# Mutating a nanobody against flagellar FliJ

The target is the flagellar protein FliJ from Nevskiaceae, possibly a single domain of it: MNARSTRLQPLQQLASLREDEALRSLAGSERQAAEQAARLRELQRYIEDYSNAMPAQATPALLGNRHAFLARLREAEAYQRRAVEQAQASSEVERARYLLKRRDSGTLEQLAASYRAQERAQAERRSQKELDEIALRRAPTPL

The starting binder is a nanobody (VHH): QVQLVESGGGLVQPGRSLRLSCAASGYIGSFLVSAWYRQAPGKQRELVASIISGDITNYADSVKGRFTISRDNGKNTVYLQMNSLKPEDTAVYYCNVGAGRYWGQGTQVTVSS

A model of the two together, with the target as the first chain:
């Protein structure tokens, strides 16, 4: 039977595939964002621990080396903060794409459900018409 | 359960080169900062070189231009190439990651005539 709801099945299958692909891409981007955030926390901990670890004797050379290293660590922190922001922004884009694919799939499912309801109603009307014709053949005798 | 093993130290003449290696085992991939420190007899441990995020490097003034730090991401190993060695470079060299949480046992470098 080539009902209208059956003809939608290839479109529903394609939309479902595209939704699944978008969900996997979103999951990957969320993992990437979590990894970048973990890297930032590790770097911030290193900076805090190094800043608190004061040498017992502080010569000018040791203080200079310490200052230079802290400057490099702070530079790296700034780069890592931008990496976190970029990964989070990318994840937001992927989430928006997924939600659109999910909406597409939902729209097709709603349409298919509407067609199935129409097809069931038509089949019920034909079945009732046939039963009514049988009942007319057996109409009671007046008395 | 991170273990750090340094190797590559030894006795060399001034002007020669050595390459130190620091191999990490156990938990891997969480350390953005890898560093080499050294401690000469009677002196404080000092930072010699560091590599941050795999490409930001820093060197003590006394070793700039002579030492190069690098990292092999695939082998989880940090290297220190030490060229034009001087007697003043004589020290035990230590590898450090994790903000001082993980240290190797050290490798002796002696530069002497």
């Amino acid at each position: 039977m080539n009902a209208r709801s059956t003809r939608l099945q290839p479109l529903q299958q394609l939309a479902s595939l595209r939704e699944d692909e978008a969900l996997r891409s979103l999951a990957g981007s969320e993992r990437q964002a979590a990894e970048q955030a973990a890297r930032l926390r590790e770097l911030q901990r290193y900076i805090e621990d190094y800043s608190n670890a004061m040498p017992a004797q502080a010569t000018p050379a040791l203080l200079g080396n310490r200052h230079a290293f802290l400057a490099r660590l702070r530079e790296a922190e700034a780069y890592q903060r931008r990496a976190v922001e970029q990964a989070q922004a990318s994840s937001e884009v992927e989430r928006a794409r997924y939600l659109l694919k999910r909406r597409d799939s939902g729209t097709l499912e709603q349409l298919a459900a509407s067609y199935r309801a129409q097809e069931r109603a038509q089949a019920e009307r034909r079945s009732q018409k046939e039963l009514d014709e049988i009942a007319l053949r057996r109409a009671p005798t007046p008395l | 359960q991170v273990q750090l093993v340094e190797s590559g130290g030894g006795l060399v003449q001034p002007g020669r080169s050595l390459r130190l290696s620091c191999a990490a085992s156990g938990y891997i991939g969480s350390f953005l900062v890898s560093a080499w420190y050294r401690q000469a007899p009677g002196k404080q441990r000092e930072l010699v070189a560091s590599i941050i995020s795999g490409d930001i490097t820093n060197y003590a003034d006394s070793v700039k231009g002579r030492f190069t730090i690098s990292r092999d991401n695939g082998k989880n190993t940090v290297y220190l190439q030490m060229n034009s060695l001087k007697p003043e470079d004589t020290a035990v060299y230590y590898c450090n990651v994790g903000a001082g949480r993980y240290w190797g046992q050290g490798t002796q470098v002696t530069v002497s005539s």

The site is a helical surface of FliJ, where hydrophobic and aromatic Leu43, Tyr46, Phe69, Leu73 and Ala76 lie alongside charged Arg39, Glu42 and Arg72. At the start, the binder's CDR1 loop places Leu32 against target Arg39 and Leu43, and Val33 against target Tyr46. In CDR2, Ser50 meets target Phe69, while Ile52, Ile56 and Asn58 gather around target Arg72. Ala99 in CDR3 also touches target Tyr46.

All structures and outcomes here are computed rather than measured, with a model scoring each interface. Numbering runs sequentially along each chain and follows no antibody scheme. Each trial is compared with the parent sequence, meaning the best design so far.

## Trial 1: Leu32 to Thr and Val33 to Asp

What happens when binder Leu32 becomes Thr and Val33 becomes Asp?

Result: The variant ranks worse and is set aside. The original pair covers target Arg39, Leu43 and Tyr46, whereas the variant cannot be placed reliably. Polar side chains probably suit this largely nonpolar patch less well, though the effects of the two mutations cannot be separated.

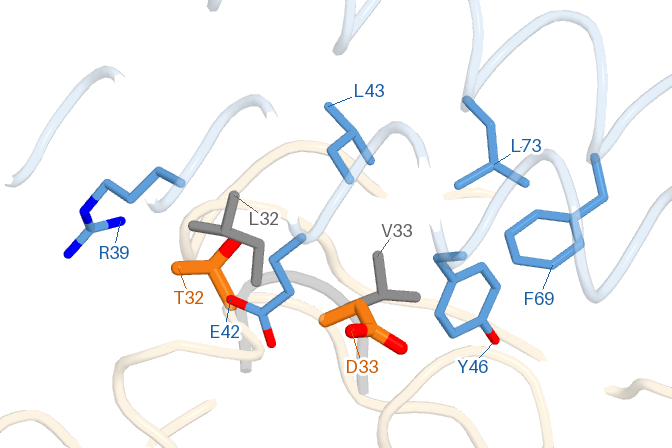
Leu32 to Thr and Val33 to Asp on the earlier pose, with old side chains gray, new ones orange, and target residues including Arg39, Leu43 and Tyr46 blue. Here and below, any dashes link polar atoms that lie close in one sampled model; only those that persist from model to model count as bonds in the text.

## Trial 2: Ser30 to His

How does changing Ser30 to His in CDR1 affect the design?

Result: The mutation is predicted to be harmful and is dropped. Neither residue keeps a consistent contact with FliJ. Elsewhere, binder Ile52 loses touch with target Ala76, but the local contacts do not explain the decline.

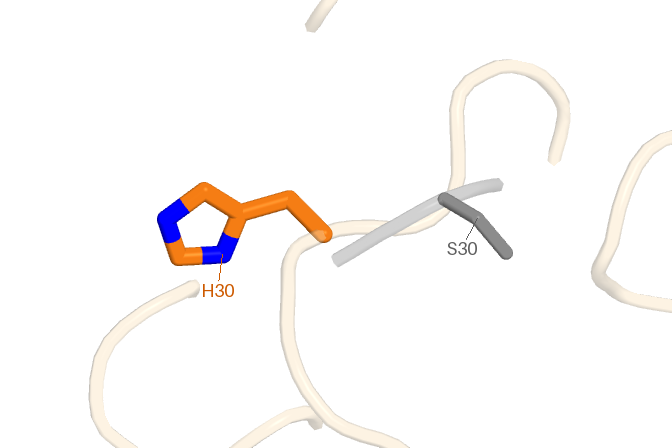
Ser30 to His, with the old binder overlaid on the new pose and no target residue near enough to draw.

## Trial 3: Ser50 to Leu

What follows from changing Ser50 to Leu in CDR2?

Result: The variant ranks far worse, so the parent sequence stays. Serine rests against target Phe69, but with leucine the model finds no convincing arrangement of the complex. Although leucine often pairs well with aromatic rings, this position may lack room for it.

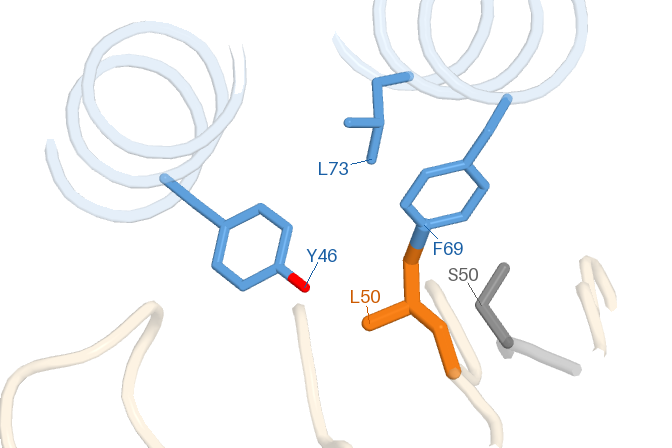
Ser50 to Leu beside target Tyr46, Phe69 and Leu73.

## Trial 4: Ile52 to Tyr

How does the binder fare with Ile52 to Tyr in CDR2?

Result: It is a poorer predicted binder and is not kept. Isoleucine nestles among target Arg72, Leu73 and Ala76, while the tyrosine variant's placement is uncertain. A long, rigid ring plausibly fits this surface less easily than a compact aliphatic group.

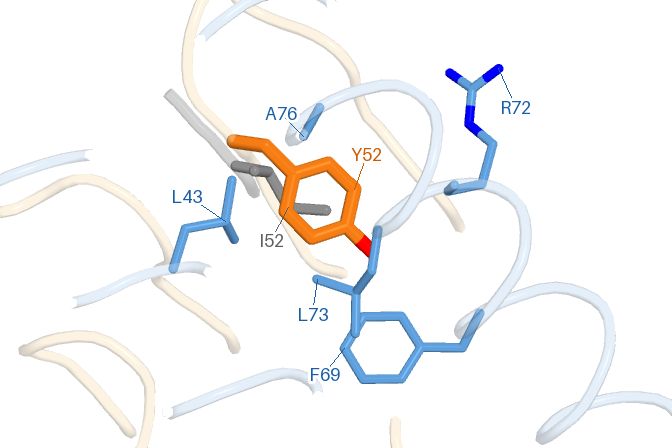
Ile52 to Tyr near target Phe69, Arg72, Leu73 and Ala76.

## Trial 5: Leu32 to Phe

What does Leu32 to Phe do in CDR1?

Result: The variant ranks better and becomes the parent sequence. Phenylalanine retains leucine's contacts with target Arg39 and Leu43, and also engages target Glu42 through packing and a hydrogen bond from the binder backbone.

The nanobody shifts as well. Its Val33 gains packing and a backbone hydrogen bond with target Glu42, and its Ser50 bonds to target Tyr46. In the framework, Gln44 releases target Gln57 and Leu47 leaves target Phe69. The benefit may come from this new seating more than from the ring itself.

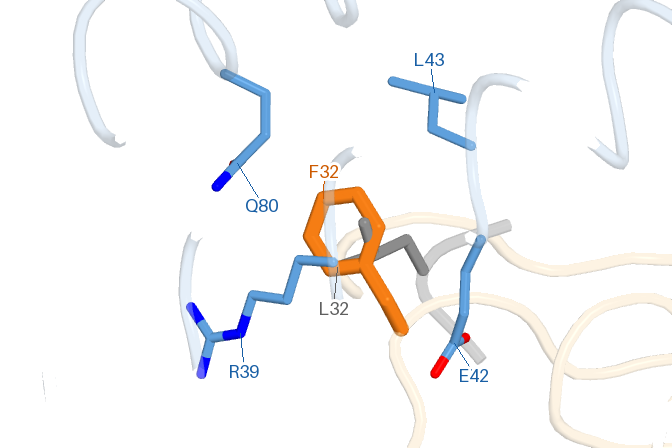
Leu32 to Phe among target Arg39, Glu42, Leu43 and Gln80.

## Trial 6: Ser50 to Pro

What is the effect of Ser50 to Pro in CDR2?

Result: The mutation is predicted to be helpful and joins Phe32 in the parent sequence. Proline gives up serine's hydrogen bond to target Tyr46 but lies against both that ring and target Phe69. Binder Thr57 gains a backbone hydrogen bond to target Arg72, while binder Ile52 loses contact with target Tyr46. Proline's small ring probably supplies nonpolar surface in a space too tight for leucine.

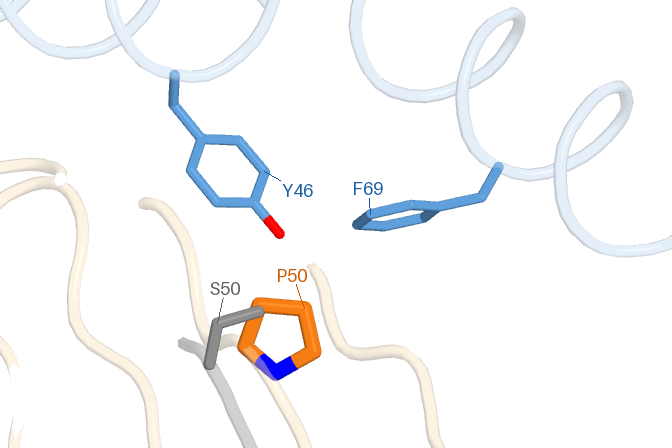
Ser50 to Pro with target Tyr46 and Phe69.

## Trial 7: Ile52 to Val

Where does Ile52 to Val in CDR2 leave the design?

Result: It ranks about the same, and the parent sequence is unchanged. Both side chains reach target Leu73, and binder Ile56 picks up target Phe69. Isoleucine's extra carbon appears dispensable here.

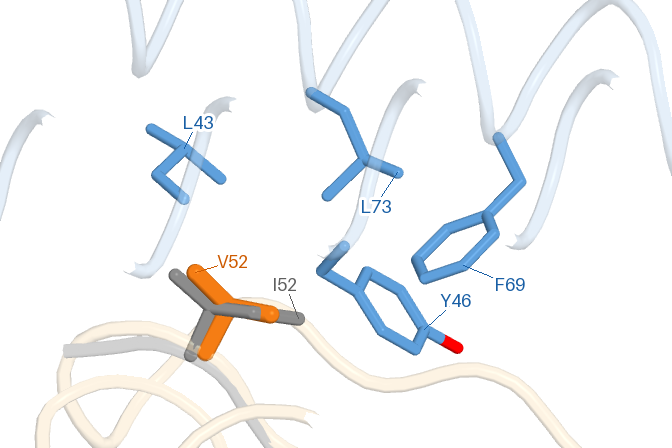
Ile52 to Val near target Leu43, Tyr46, Phe69 and Leu73.

## Trial 8: Phe32 to Tyr

How does adding a hydroxyl in CDR1, through Phe32 to Tyr, play out?

Result: The mutation is predicted to be harmless but brings no gain, so Phe32 stays. Tyrosine preserves the contacts with target Arg39 and Leu43 and the backbone hydrogen bond to target Glu42, though it no longer packs against that glutamate. The preserved interactions seem to be the ones that matter.

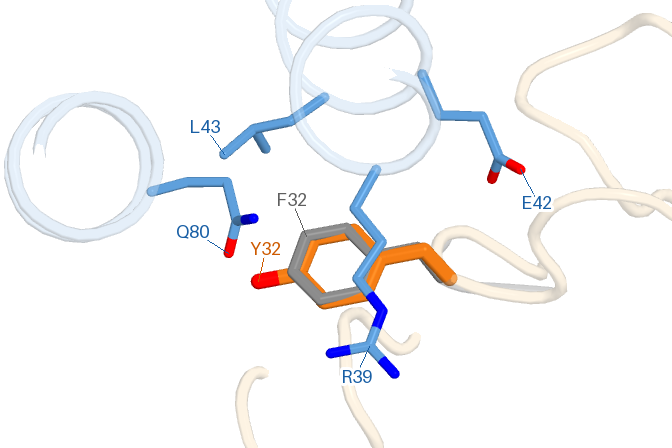
Phe32 to Tyr beside target Arg39, Glu42, Leu43 and Gln80.

## Trial 9: Ser30 to Leu

What comes of changing Ser30 to Leu in CDR1?

Result: The two designs are comparable by the score, and the parent sequence stands. Serine only grazes target Glu35, Arg39 and Glu42, and leucine brushes Glu35 alone. A hydrophobic side chain probably finds little to bury at this edge of the interface.

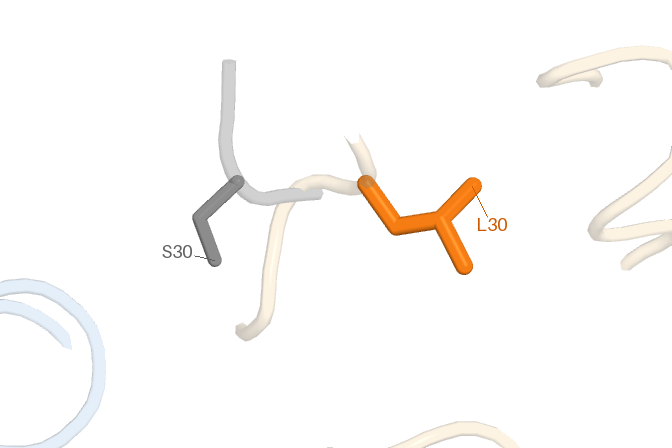
Ser30 to Leu, with the old binder overlaid on the new pose and no target residue within drawing range.

## Trial 10: Val33 to Pro

How does the design respond to Val33 to Pro in CDR1?

Result: It is a far poorer predicted binder and is discarded. Valine touches target Glu42 and Tyr46 and bonds to the glutamate through its backbone. Proline touches target Tyr46 and Leu73, but binder positions 32 and 33 both lose their backbone bonds to target Glu42. Proline has no amide hydrogen to donate, which likely helps undo this anchor.

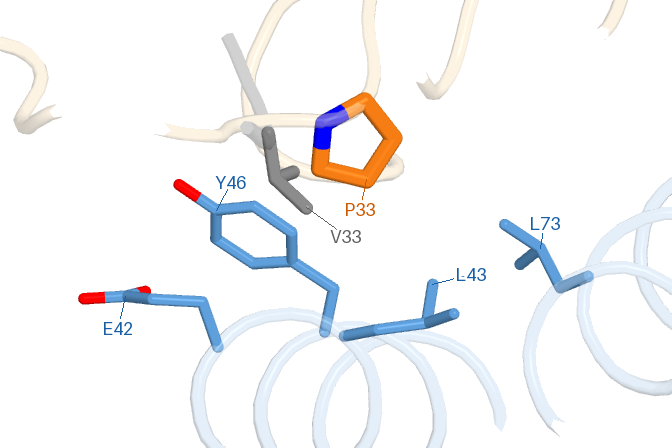
Val33 to Pro near target Glu42, Leu43, Tyr46 and Leu73.

## Trial 11: Phe32 to Val and Ile52 to Val

What happens when Phe32 to Val in CDR1 accompanies Ile52 to Val in CDR2?

Result: The variant is superior by the score, and both valines join Pro50 in the parent sequence. Val32 maintains the contacts with target Arg39, Glu42 and Leu43, including the backbone hydrogen bond. Val52 holds target Leu73 and adds Tyr46. The backbones of binder Gly29 and Ser30 now bond to target Arg39, and binder Ile56 meets target Phe69, although binder Val33 stops packing against target Glu42.

Ile52 to Val alone is neutral in trial 7, so the gain points to Val32, alone or in combination. Its smaller side chain may let CDR1 settle closer to target Arg39.

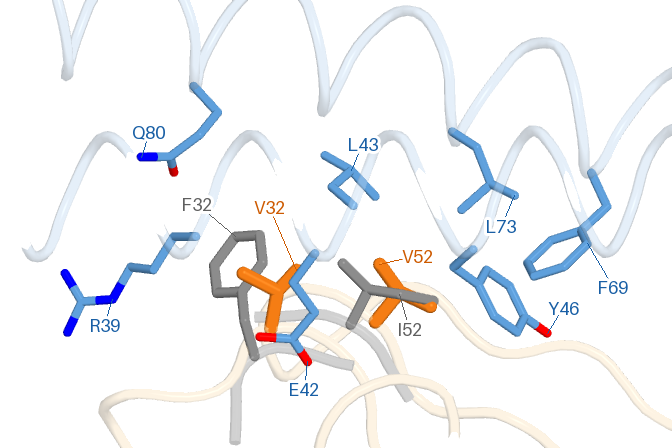
Phe32 to Val and Ile52 to Val with target residues including Arg39, Glu42, Tyr46 and Leu73.

## Trial 12: Asn58 to Phe

What does Asn58 to Phe do in CDR2?

Result: The variant ranks worse, so Asn58 remains. Phenylalanine keeps asparagine's contact with target Phe69 and extends to target Asn65, which also bonds to binder Asp61. However, binder Ile56 trades target Phe69 for Ala76, and binder Ser30 loses its backbone bond to target Arg39. The added bulk may disturb the fit across the site.

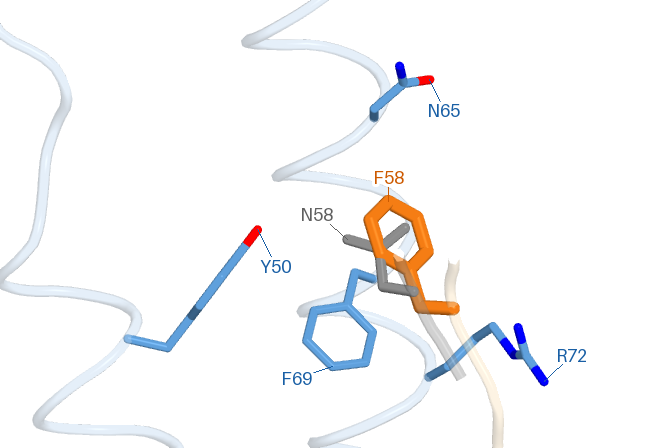
Asn58 to Phe among target Tyr50, Asn65, Phe69 and Arg72.

## Trial 13: Val33 to Leu

How does Val33 to Leu in CDR1 compare with the parent sequence?

Result: It is inferior by the score and is not adopted. Like valine, leucine contacts target Tyr46 and bonds through its backbone to target Glu42. Binder Ala99, however, loses its contact with target Tyr46, suggesting that the longer side chain crowds CDR3 away from the ring.

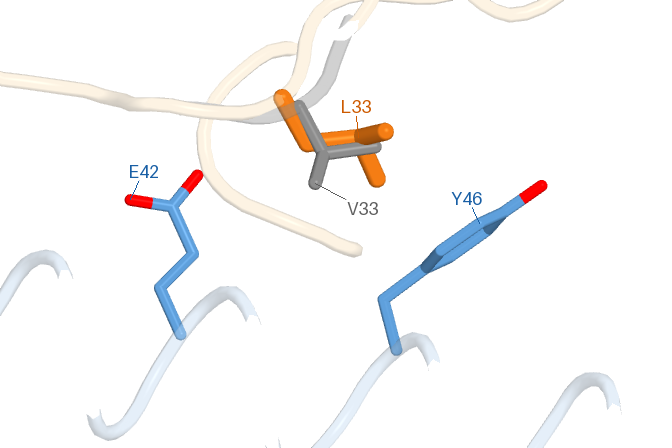
Val33 to Leu beside target Glu42 and Tyr46.

## Trial 14: Ser53 to Thr

What is the outcome of Ser53 to Thr in CDR2?

Result: The ranking is essentially unchanged, and Ser53 is retained. Serine skims target Ala76, while threonine has no lasting contact, so the position seems peripheral. A new backbone hydrogen bond from binder Gly98 to target Arg45 brings no evident advantage.

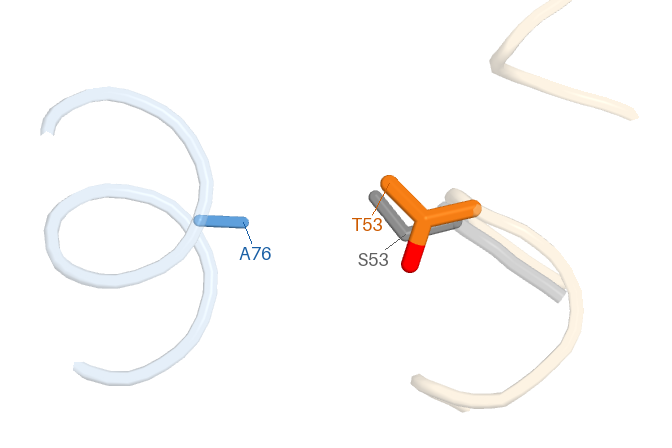
Ser53 to Thr near target Ala76.

## Trial 15: Gly29 to Arg and Val33 to Pro

What follows when CDR1 carries both Gly29 to Arg and Val33 to Pro?

Result: The pair is predicted to be very harmful and is rejected. Arg29 lacks glycine's backbone bond to target Arg39 and makes only glancing contact with target Glu42. Pro33 again touches target Tyr46 and Leu73 without bonding to Glu42.

The nanobody moves, bringing its Phe31 onto target Arg39 in place of its Val32, and binder Ser30 and Val32 lose their backbone bonds to FliJ. Proline alone does similar damage in trial 10, so it may be sufficient here; the arginine's share is unknown.

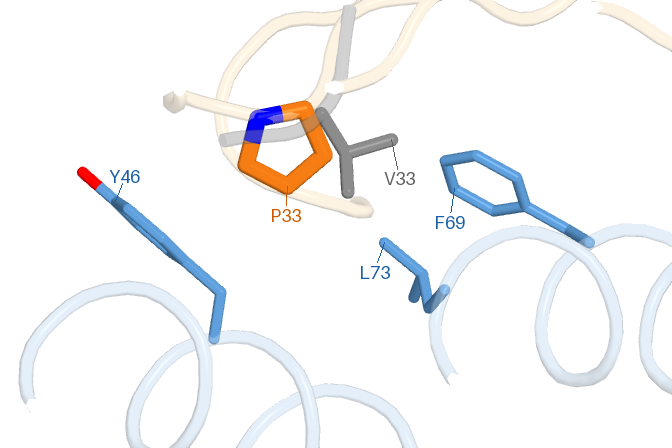
Val33 to Pro near target Tyr46, Phe69 and Leu73, with the old binder overlaid on the new pose.

## Trial 16: Val33 to Asn and Ile56 to Met

How do Val33 to Asn in CDR1 and Ile56 to Met in CDR2 fare together?

Result: The variant ranks far worse, and neither mutation is kept. In the parent sequence, Val33 engages target Glu42 and Tyr46, and Ile56 lies against target Phe69 and Arg72. The variant yields no trustworthy complex to compare. Asparagine's polarity or methionine's flexibility could be responsible, but neither is tested alone.

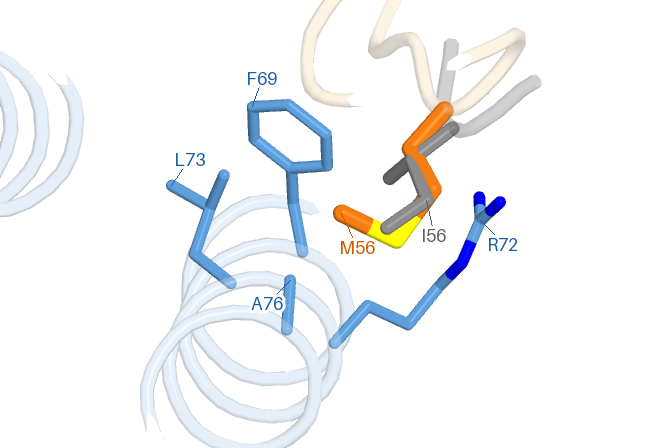
Ile56 to Met beside target Phe69, Arg72, Leu73 and Ala76.

## Trial 17: Val32 to Thr and Val52 to Pro

What is the joint effect of Val32 to Thr in CDR1 and Val52 to Pro in CDR2?

Result: This is a much poorer predicted binder, so the parent sequence holds. Val32 ordinarily meets target Arg39, Glu42 and Leu43, and Val52 meets target Tyr46 and Leu73; where the variant sits is unclear. Threonine replaces a methyl with a hydroxyl that may be costly to bury, and proline may distort CDR2. Either or both could account for the drop.

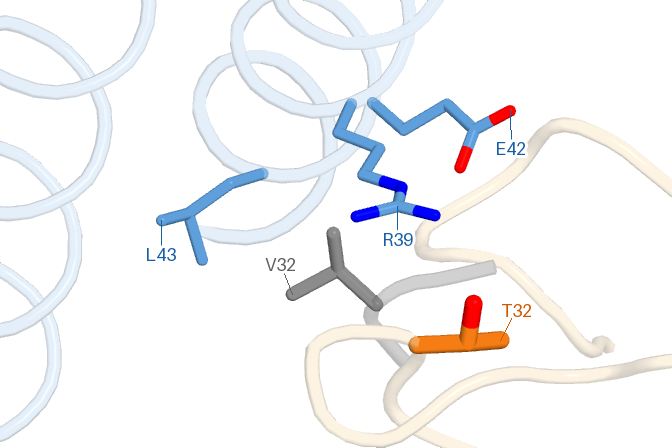
Val32 to Thr with target Arg39, Glu42 and Leu43.

## Trial 18: Val32 to Ile and Ser34 to Met

What happens with Val32 to Ile and Ser34 to Met, both in CDR1?

Result: The variant ranks about level with the parent sequence, which is retained. Isoleucine keeps valine's interactions and also reaches target Gln80, while neither residue at binder position 34 makes a stable contact with FliJ. Binder Val33 and Ala99 gain packing against target Glu42. Target Arg39 gains a hydrogen bond with binder Ser30 but loses the one with binder Gly29. These changes may offset one another.

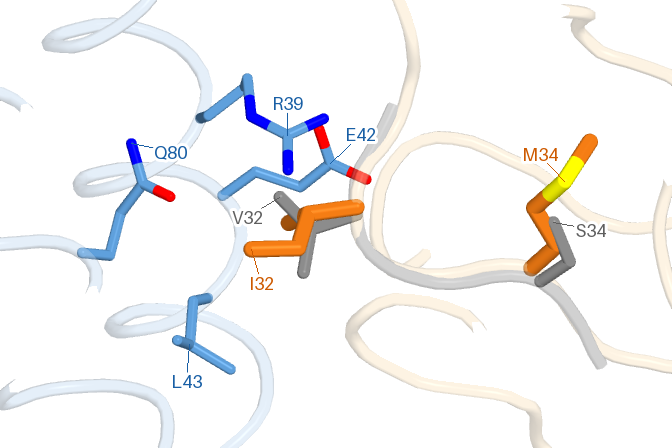
Val32 to Ile and Ser34 to Met with target Arg39, Glu42, Leu43 and Gln80.

## The final design

The best design comes from trial 11 and differs from the start by Leu32 to Val, Ser50 to Pro and Ile52 to Val. It ranks far better than the starting nanobody, and its interface is predicted with moderate confidence.

Its sequence is: QVQLVESGGGLVQPGRSLRLSCAASGYIGSFVVSAWYRQAPGKQRELVAPIVSGDITNYADSVKGRFTISRDNGKNTVYLQMNSLKPEDTAVYYCNVGAGRYWGQGTQVTVSS

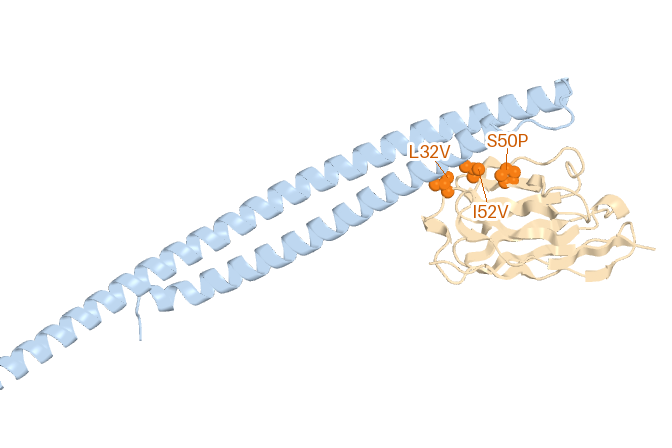
The whole final complex, with FliJ pale blue, the binder pale orange, and the changed side chains Val32, Pro50 and Val52 as orange spheres.

## What FliJ wants from a binder

The predictions favor a CDR1 backbone that hydrogen-bonds to the target's charged side chains, with binder positions 29 and 30 facing target Arg39 and binder positions 32 and 33 facing target Glu42. At binder position 32 they favor a hydrophobic side chain against target Leu43, with compact valine in the best design, although aromatic rings also fit. At binder position 33, beside target Tyr46, every variant that replaces valine ranks lower.

In CDR2, the predictions favor compact nonpolar residues: Pro50 against target Phe69, and valine or isoleucine at binder position 52 against target Leu73. Binder Ile56, Asn58 and the Thr57 backbone complete the contacts around target Phe69 and Arg72, while binder Ala99 helps cover target Tyr46.

On the binder, the predictions argue against proline at 33 and against extra bulk such as leucine at 33 or 50, tyrosine at 52 and phenylalanine at 58. Small polar residues at 32 or 33 also look unfavorable, though that evidence comes only from paired mutations. The substitutions tried at peripheral positions 30, 34 and 53 offer no predicted gain, and histidine at 30 is predicted to be harmful.